Side-chain replacements in a nanobody against a nucleotidyltransferase family protein

The starting design was a 124-residue nanobody (VHH), modelled with all three CDR loops against a nucleotidyltransferase family protein. All structures and binding outcomes here were computed, and none was measured in the lab.

Target: MTIPSFDENGNLPPGVHWATWDEFKQRFGSTLRRSRMIEGLKQAMEALKASGCRTIYVNGSFVTDKLNPGDFDACWDSETVDFRLLRMIAPTLLDMNDKRRGQKARYGGEFFQSDWIVDEAGTTALDLFQTDKQQQRKGIIAIDLQRWEP

Starting design: QVKLEESGGGSVQTGGSLRLTCAASGRIDRGLQMGWFRQAPGKEREFVSGINYYEVSTGYADSVKGRFTISRDNAKNTVDLQMNSLKPEDTAIYYCAAFPIRLGSDRYGRALYWGQGTQVTVSS

This is the structural model for those sequences.
């Protein structure tokens, strides 16, 4: 089993948990609402893969035991990405305006670059996604886009 | 040691254009954005525009959208702000900055590095 059981707070235990897309869908796609969100995430992943992205990390209430999550947060590795191609095929993934309203409308979630520095302490987006509101560590799902055949 | 140095400020009439350049020396973490803030007399410093290491704009203040364009040249280690259709309300000291990207709001984090500022004056 690649994806561990939720902890007492309803979160994945700390660490980066690698999953195939099929394992992710099996674990987190059990309701109609979750299935719709999975379709949005898949469309973003297709554009990111086509643009050379190697890894996406999925966070937010989507990767918890919550029955009906509101949205998801994801971050993606930007080092190998062809940004000109990404802008041409999926410009909304690069649109940070209005608290990412366009991303939420198009994909059902918010997308960030994993290496962004998000505070004065030098915290990365990937680091932030691995902590809860009480500053306790929590787990995150990683999906290898290079091995994924959509 | 990081230093940011602005150039290109000056005086223009309403409707004119100016191009500001920020030259960075030293290494700036690629996870930071670079960009511009401005401060008019008697007002607080406000965000104008940002751009990340991958040359993707991270946002514009509502008051400058459609008139200002931010760009970045990593080979020259510079960030430019093209300011078109200038208005008297754009009169301010413009500061180059390197700063975090706050994920939960449109506010951009406190800058880690500031330039000394360049004056832009737009007359009627």
């Amino acid at each position: 089993m690649t994806i561990p059981s939720f902890d007492e707070n309803g979160n994945l235990p700390p660490g980066v948990h690698w999953a195939t897309w099929d394992e992710f869908k099996q674990r987190f796609g059990s309701t109609l609402r979750r299935s719709r969100m999975i379709e949005g995430l898949k469309q973003a992943m297709e554009a990111l893969k086509a643009s050379g992205c190697r890894t996406i990390y999925v966070n937010g209430s989507f990767v918890t035991d919550k029955l009906n999550p509101g949205d998801f947060d994801a971050c993606w590795d930007s080092e190998t990405v062809d940004f000109r191609l990404l802008r041409m095929i999926a410009p909304t993934l690069l649109d940070m305006n209005d608290k990412r309203r366009g991303q939420k409308a198009r994909y059902g979630g918010e997308f960030f670059q994993s290496d962004w520095i998000v505070d004065e302490a030098g915290t990365t987006a990937l680091d932030l996604f691995q902590t809860d509101k009480q500053q306790q560590r929590k787990g995150i799902i990683a999906i290898d886009l290079q091995r994924w055949e959509p | 040691q990081v230093k940011l140095e602005e150039s290109g400020g000056g005086s223009v009439q309403t409707g004119g254009s100016l191009r500001l350049t920020c030259a960075a020396s030293g290494r700036i973490d690629r996870g930071l954005q670079m960009g511009w803030f401005r401060q008019a007399p008697g007002k607080e410093r406000e965000f104008v525009s940002g751009i990340n290491y991958y040359e993707v704009s991270t946002g514009y203040a509502d008051s400058v959208k459609g008139r200002f364009t931010i760009s970045r040249d990593n080979a020259k280690n510079t960030v430019d702000l093209q300011m078109n259709s200038l208005k008297p309300e754009d009169t301010a000291i413009y500061y180059c900055a390197a700063f975090p990207i706050r994920l939960g709001s449109d506010r951009y984090g406190r800058a880690l590095y500031w330039g000394q500022g360049t004056q832009v004056t737009v007359s009627s």

Residues are numbered sequentially along each chain, not by an antibody scheme. The binder sat mainly on the target loop from Asp115 to Glu120. Its Gly31 (CDR1) and Ile101 (CDR3) formed backbone-to-backbone hydrogen bonds with target Ile117, while its Asp29, Leu32 and Pro100 gathered around the same residue. Binder Ile101 and Leu103 lay against target Trp116, and binder Arg102 made a salt bridge with target Glu120. In CDR2, Tyr54 and Val56 met Phe83 on a target helix.

Each round made one or more replacements in the working design, meaning the best design up to that point.

Round 1. With I101T+D106G included, the binder was predicted to underperform the starting design. Thr101 kept the contact with target Trp116 and the backbone bond to Ile117, and binder position 106 had no lasting contact either way. A smaller, more polar side chain may have suited the tryptophan ring less well, but the effects of the two replacements could not be separated. Both were dropped.

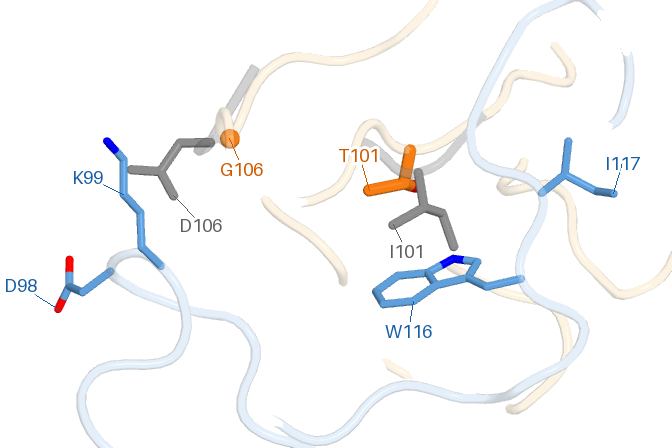
I101T+D106G with target Asp98, Lys99, Trp116 and Ile117, showing old side chains in gray, new ones in orange and target residues in blue. Throughout, dashed lines are the polar contacts of just the one model drawn; the text follows the consensus of the predictions, so the two can differ.

Round 2. The I101S variant's predicted affinity sank far below that of the starting design. Serine still touched target Trp116 and bonded to the Ile117 backbone. The binder even gained a hydrogen bond from Asn52 to target Gln113 and a contact from Thr58 to target Trp116. These apparently could not make up for isoleucine's nonpolar bulk, which can cover much more of an aromatic ring than serine can. Ile101 stayed.

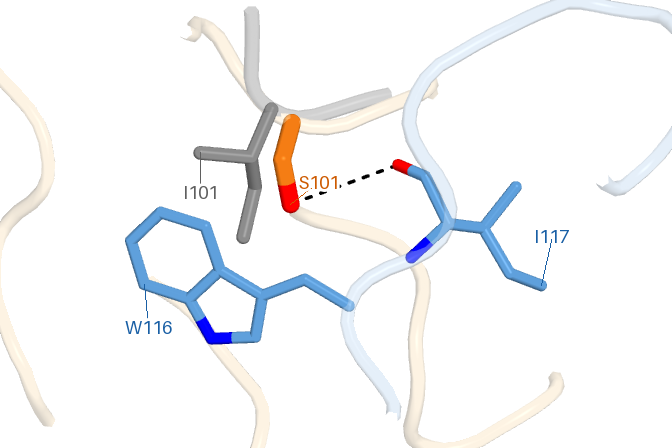
I101S beside target Trp116 and Ile117.

Round 3. The next replacements were N52D+S57A, and in predicted standing they about matched the starting design. Binder position 52 only grazed target Gln113 and Trp116, whether as an amide or an acid. Ala57 gained a contact with Trp116, while binder Tyr54 lost its hydrogen bond to target Asp115. Gain and loss may have cancelled, and neither replacement was kept.

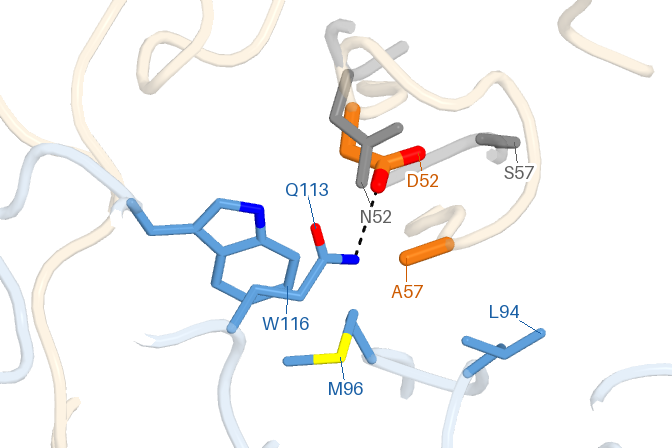
N52D+S57A with target Leu94, Met96, Gln113 and Trp116.

Round 4. Judged against the starting design, N52A+R102S conferred improved predicted binding. Ala52 settled against target Trp116, which asparagine had only brushed. Ser102 gave up the salt bridge to target Glu120 and made only glancing contact with target Arg100. Binder Tyr54 also lost its hydrogen bonds to target Ser78 and Asp115, and binder Val56 left Phe83. A methyl group against the tryptophan was a plausible benefit, though neither replacement was tested alone. The salt bridge was evidently dispensable in this combination, and the variant became the working design.

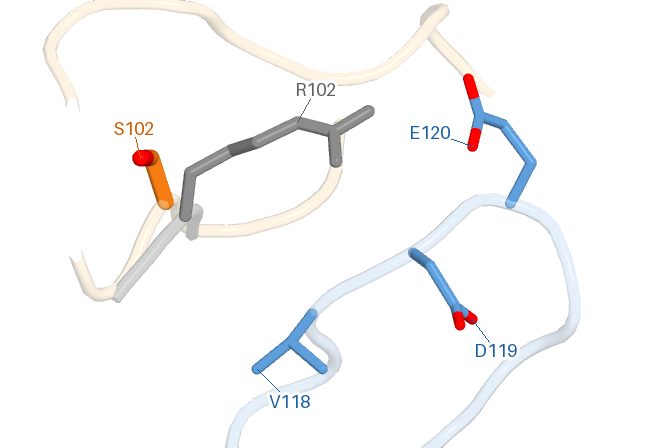
R102S with target Val118, Asp119 and Glu120.

Round 5. As long as it carried D29L, the binder was expected to underperform the working design. Leucine lay against target Ile117 just as aspartate had. Pairing two hydrophobic side chains looked reasonable on paper, and the contacts did not explain the loss. Asp29 was retained.

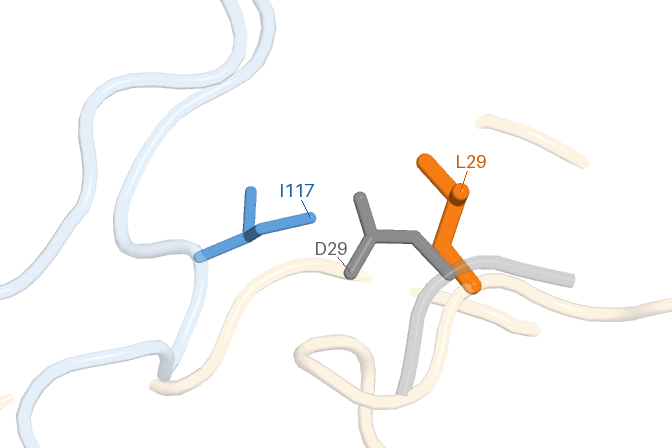
D29L next to target Ile117.

Round 6. The D29G+G31Y variant's computed affinity fell far below the working design's. Gly29 no longer reached target Ile117. Tyr31 kept the backbone bond to that residue and added contacts with it and Asp115, while binder Glu55, Val56 and Ser57 picked up target Met96, Asp95 and Asn97, respectively. Either removing the side chain at 29 or crowding a ring into 31 could have outweighed those additions. The pair was discarded.

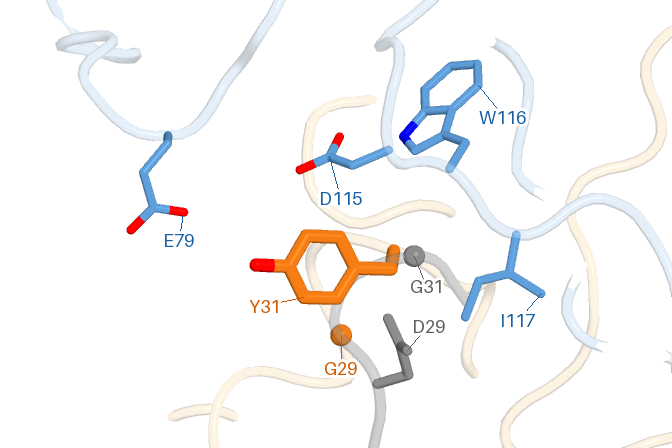
D29G+G31Y with target Glu79, Asp115, Trp116 and Ile117.

Round 7. The replacement was D29S, and its predicted standing was below the working design. Serine scarcely reached target Ile117, and binder Leu103 lost its backbone hydrogen bond to target Arg100. Since leucine had kept the Ile117 contact and also fallen behind, reach alone seemed an incomplete explanation, and aspartate's charge may have mattered. Serine was not kept.

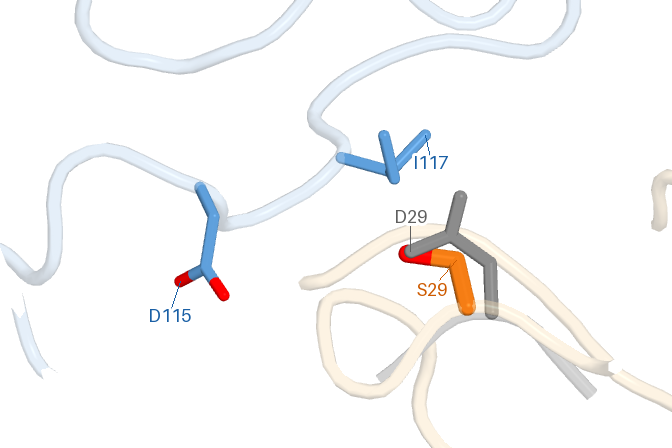
D29S with target Asp115 and Ile117.

Round 8. Compared with the working design, R110K brought essentially no change in predicted binding. Lysine rested against target Glu120 as arginine had and added a backbone hydrogen bond to it. Both side chains are long and positively charged, which probably made them interchangeable beside this glutamate. Arg110 stayed.

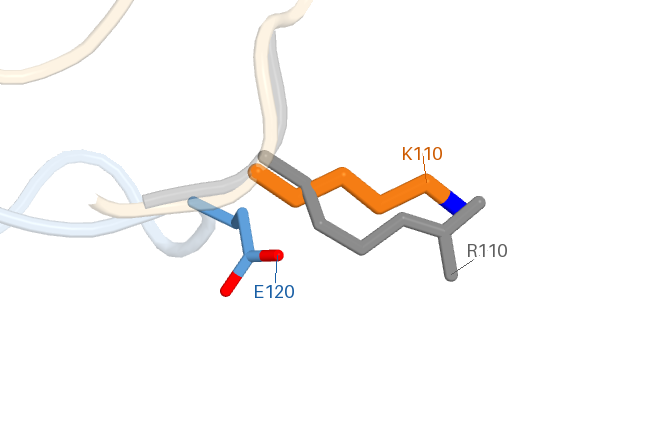
R110K beside target Glu120.

Round 9. With G31D in place, the binder was predicted to underperform the working design by a wide margin. Glycine had bonded to the backbone of target Ile117, but the variant could not be placed reliably on the target, so its contacts were unknown. A side chain may have been hard to fit where the backbones met, and repulsion from target Asp115 could have added to the cost. The replacement was rejected.

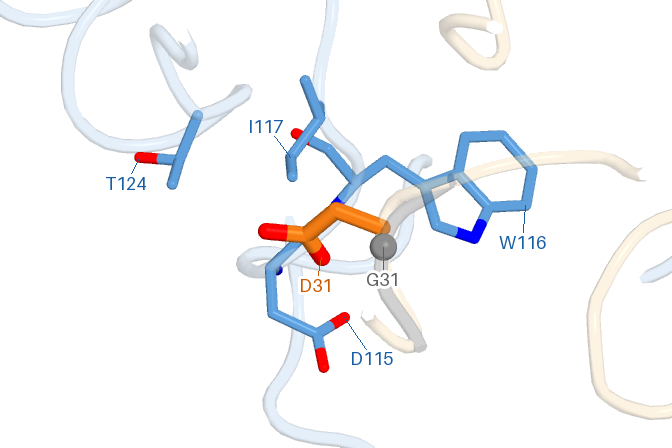
G31D laid onto the earlier design's pose, with target Asp115, Trp116, Ile117 and Thr124.

Round 10. The G31M variant's modelled affinity dropped below the working design's. Methionine preserved the backbone bond and touched target Asp115 and Ile117, but binder Asp29 lost its hold on Ile117. Even a flexible, uncharged side chain carried a cost, suggesting that glycine's small size or backbone freedom was what counted. Gly31 remained.

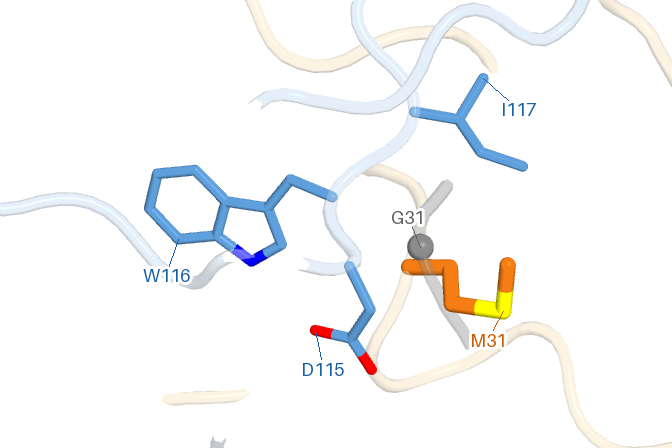
G31M with target Asp115, Trp116 and Ile117.

Round 11. The replacement was Y54N, and in the prediction it outperformed the working design. Tyrosine had leaned on target Ser78 and Phe83, with a backbone hydrogen bond to Arg87. Asparagine kept Phe83 and hydrogen-bonded to target Gln113, and the pose shifted. Binder Val56 regained Phe83, Ser57 met target Trp116, and Thr58 paired its backbone with that of target Leu94, although Leu103 lost its bond to target Arg100. The shorter polar side chain probably let CDR2 seat more closely along this hydrophobic patch. Y54N joined N52A+R102S in the working design.

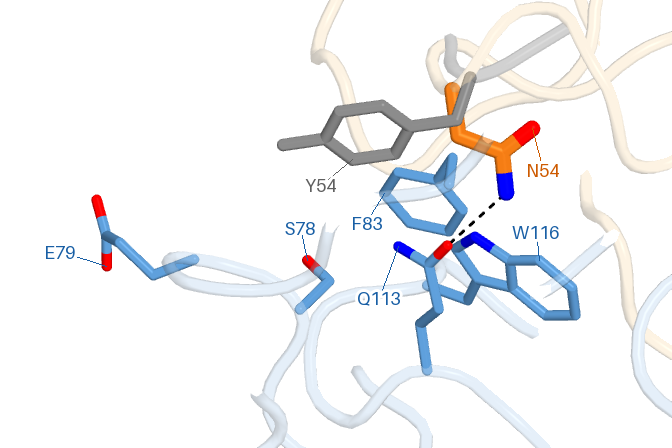
Y54N with target Ser78, Glu79, Phe83, Gln113 and Trp116.

Round 12. Judged against the new working design, S57A left predicted binding about the same. Alanine kept the contact with target Trp116 and added Leu94. The serine hydroxyl therefore seemed unimportant, with either small residue able to fill the space. Ser57 was left in place.

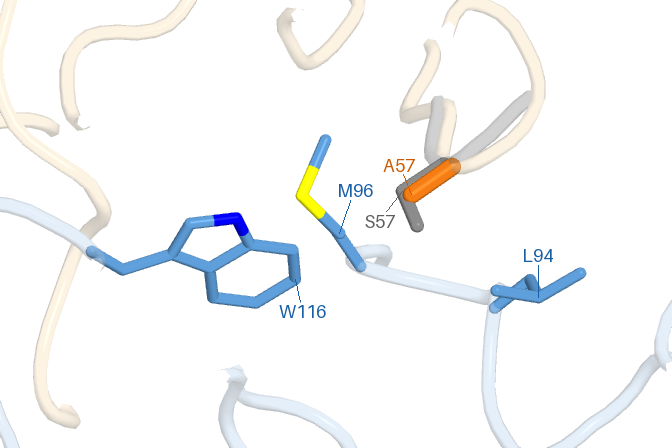
S57A with target Leu94, Met96 and Trp116.

Round 13. As long as L32E was included, the binder was expected to fall far short of the working design. Glutamate still touched target Ile117, but binder Thr58 lost its backbone bond to target Leu94. The likely problem was a carboxylate partly removed from water and set against a hydrocarbon side chain that offered it no polar partner. Leu32 stayed.

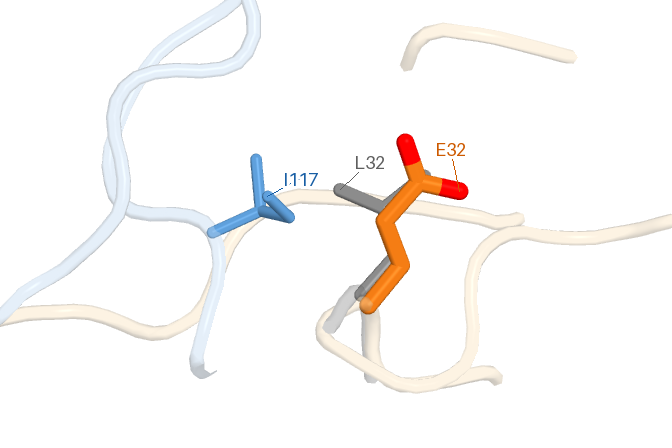
L32E beside target Ile117.

Round 14. The D29F+G50F variant's predicted affinity came out below the working design's. Phe29 made no stable contact, where aspartate had met target Ile117. Phe50 reached target Met96, which glycine had not, and binder Leu103 recovered its bond to target Arg100. The earlier losses at position 29 made D29F a suspect, but the effect of G50F alone remained unknown. Neither was carried forward.

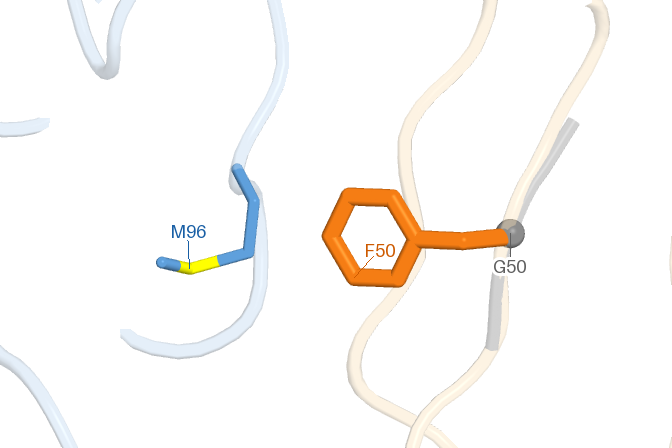
G50F next to target Met96.

Round 15. The replacement was G31W, and its computed standing was far below the working design. Tryptophan spread across target Ile117, Val118, Asp119 and Glu120, but the backbone bond from position 31 disappeared and the pose moved. Binder Asp29 and Leu32 both came off Ile117, and Pro100 came off Val118. The large ring seemed to win its contacts by displacing its neighbours, and it was not kept.

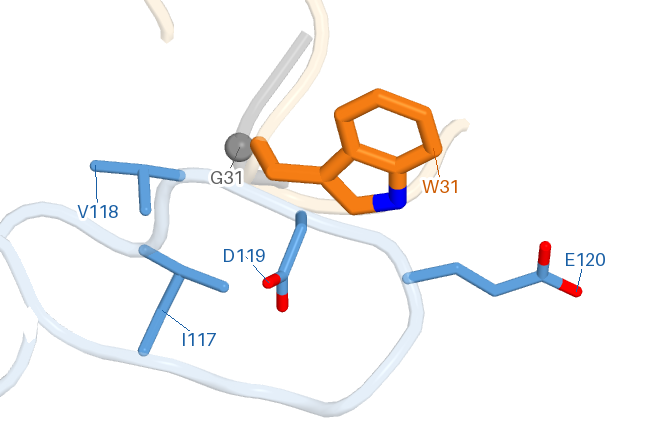
G31W with the old binder laid onto the new pose, showing target Ile117, Val118, Asp119 and Glu120.

Round 16. Relative to the working design, S57K conferred greatly diminished predicted binding. Lysine touched target Met96 as well as Trp116, but the pose shifted. Binder Ala52 lost Trp116, Val56 lost Phe83 and Thr58 lost its backbone bond to Leu94, while Leu103 gained Trp116. A long, charged chain probably could not fit a hydrophobic spot that accepted serine or alanine. Ser57 was retained.

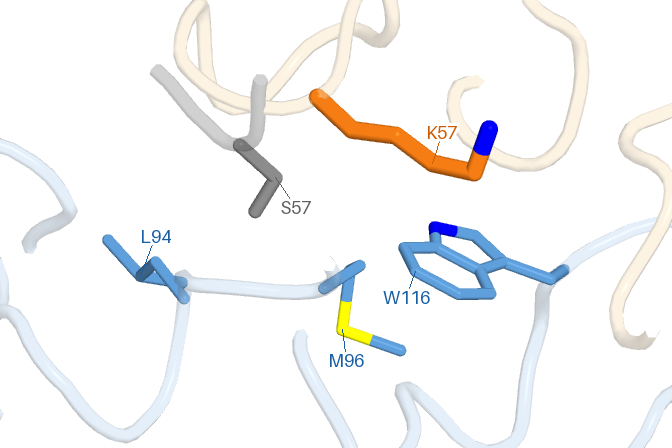
S57K with target Leu94, Met96 and Trp116.

Round 17. With D29E+T58V included, the binder was predicted to track the working design closely. Glu29 kept both the negative charge and the contact with target Ile117. Val58, similar in shape to threonine, kept the bonds to target Leu94 and Met96, which ran between backbones and needed no hydroxyl. Both replacements appeared conservative, at least together, and the working design was left unchanged.

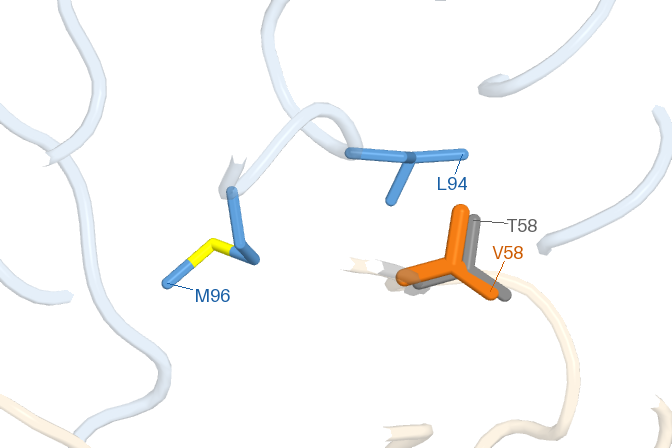
T58V with target Leu94 and Met96.

Round 18. The S102K variant's predicted affinity stayed about level with the working design's. The backbone hydrogen bond to target Arg100 persisted. Binder Leu103 gained a contact with target Phe129, and binder Arg110 gained a backbone bond to target Glu120. Restoring a positive charge did not restore the original salt bridge, suggesting that this side chain contributed little in this pose. Ser102 stayed.

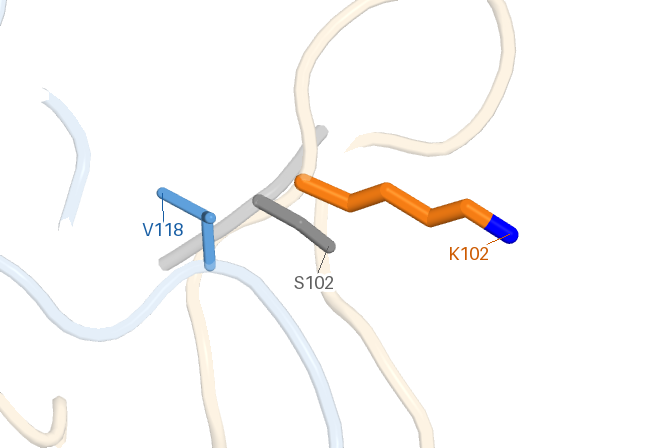
S102K with target Val118.

The best design overall was the one from round 11, carrying N52A+R102S+Y54N. It was predicted to bind far better than the starting design, and its interface was modelled with confidence.

Final design: QVKLEESGGGSVQTGGSLRLTCAASGRIDRGLQMGWFRQAPGKEREFVSGIAYNEVSTGYADSVKGRFTISRDNAKNTVDLQMNSLKPEDTAIYYCAAFPISLGSDRYGRALYWGQGTQVTVSS

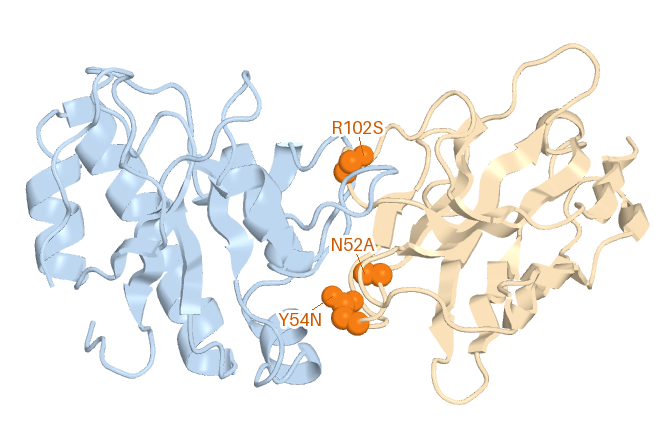
The whole final complex, with the target in pale blue, the binder in pale orange and the side chains changed by N52A+R102S+Y54N as orange spheres.

For this target, the predictions favored a close fit around Trp116 and Ile117, held by backbone bonds from binder positions 31 and 101. That meant glycine at 31 and hydrophobic side chains at 32 and 101, here leucine and isoleucine. An acidic residue appeared to suit position 29, although the contacts did not show why.

Along target Phe83, Leu94, Met96 and Trp116, they favored a compact CDR2. This had alanine at 52 (introduced together with Ser102), asparagine at 54 to bond with target Gln113, and serine or alanine at 57. Binder Val56 supplied nonpolar contact, and position 58 supplied backbone pairing as either threonine or valine. Binder positions 102 and 110 both tolerated lysine.

The changes to avoid, by these predictions, were adding a side chain at 31, putting an acid at 32, placing a long charged residue at 57 and shrinking 101 to a small polar one. Extra contacts were a poor guide on their own, since several variants gained them and still lost predicted affinity.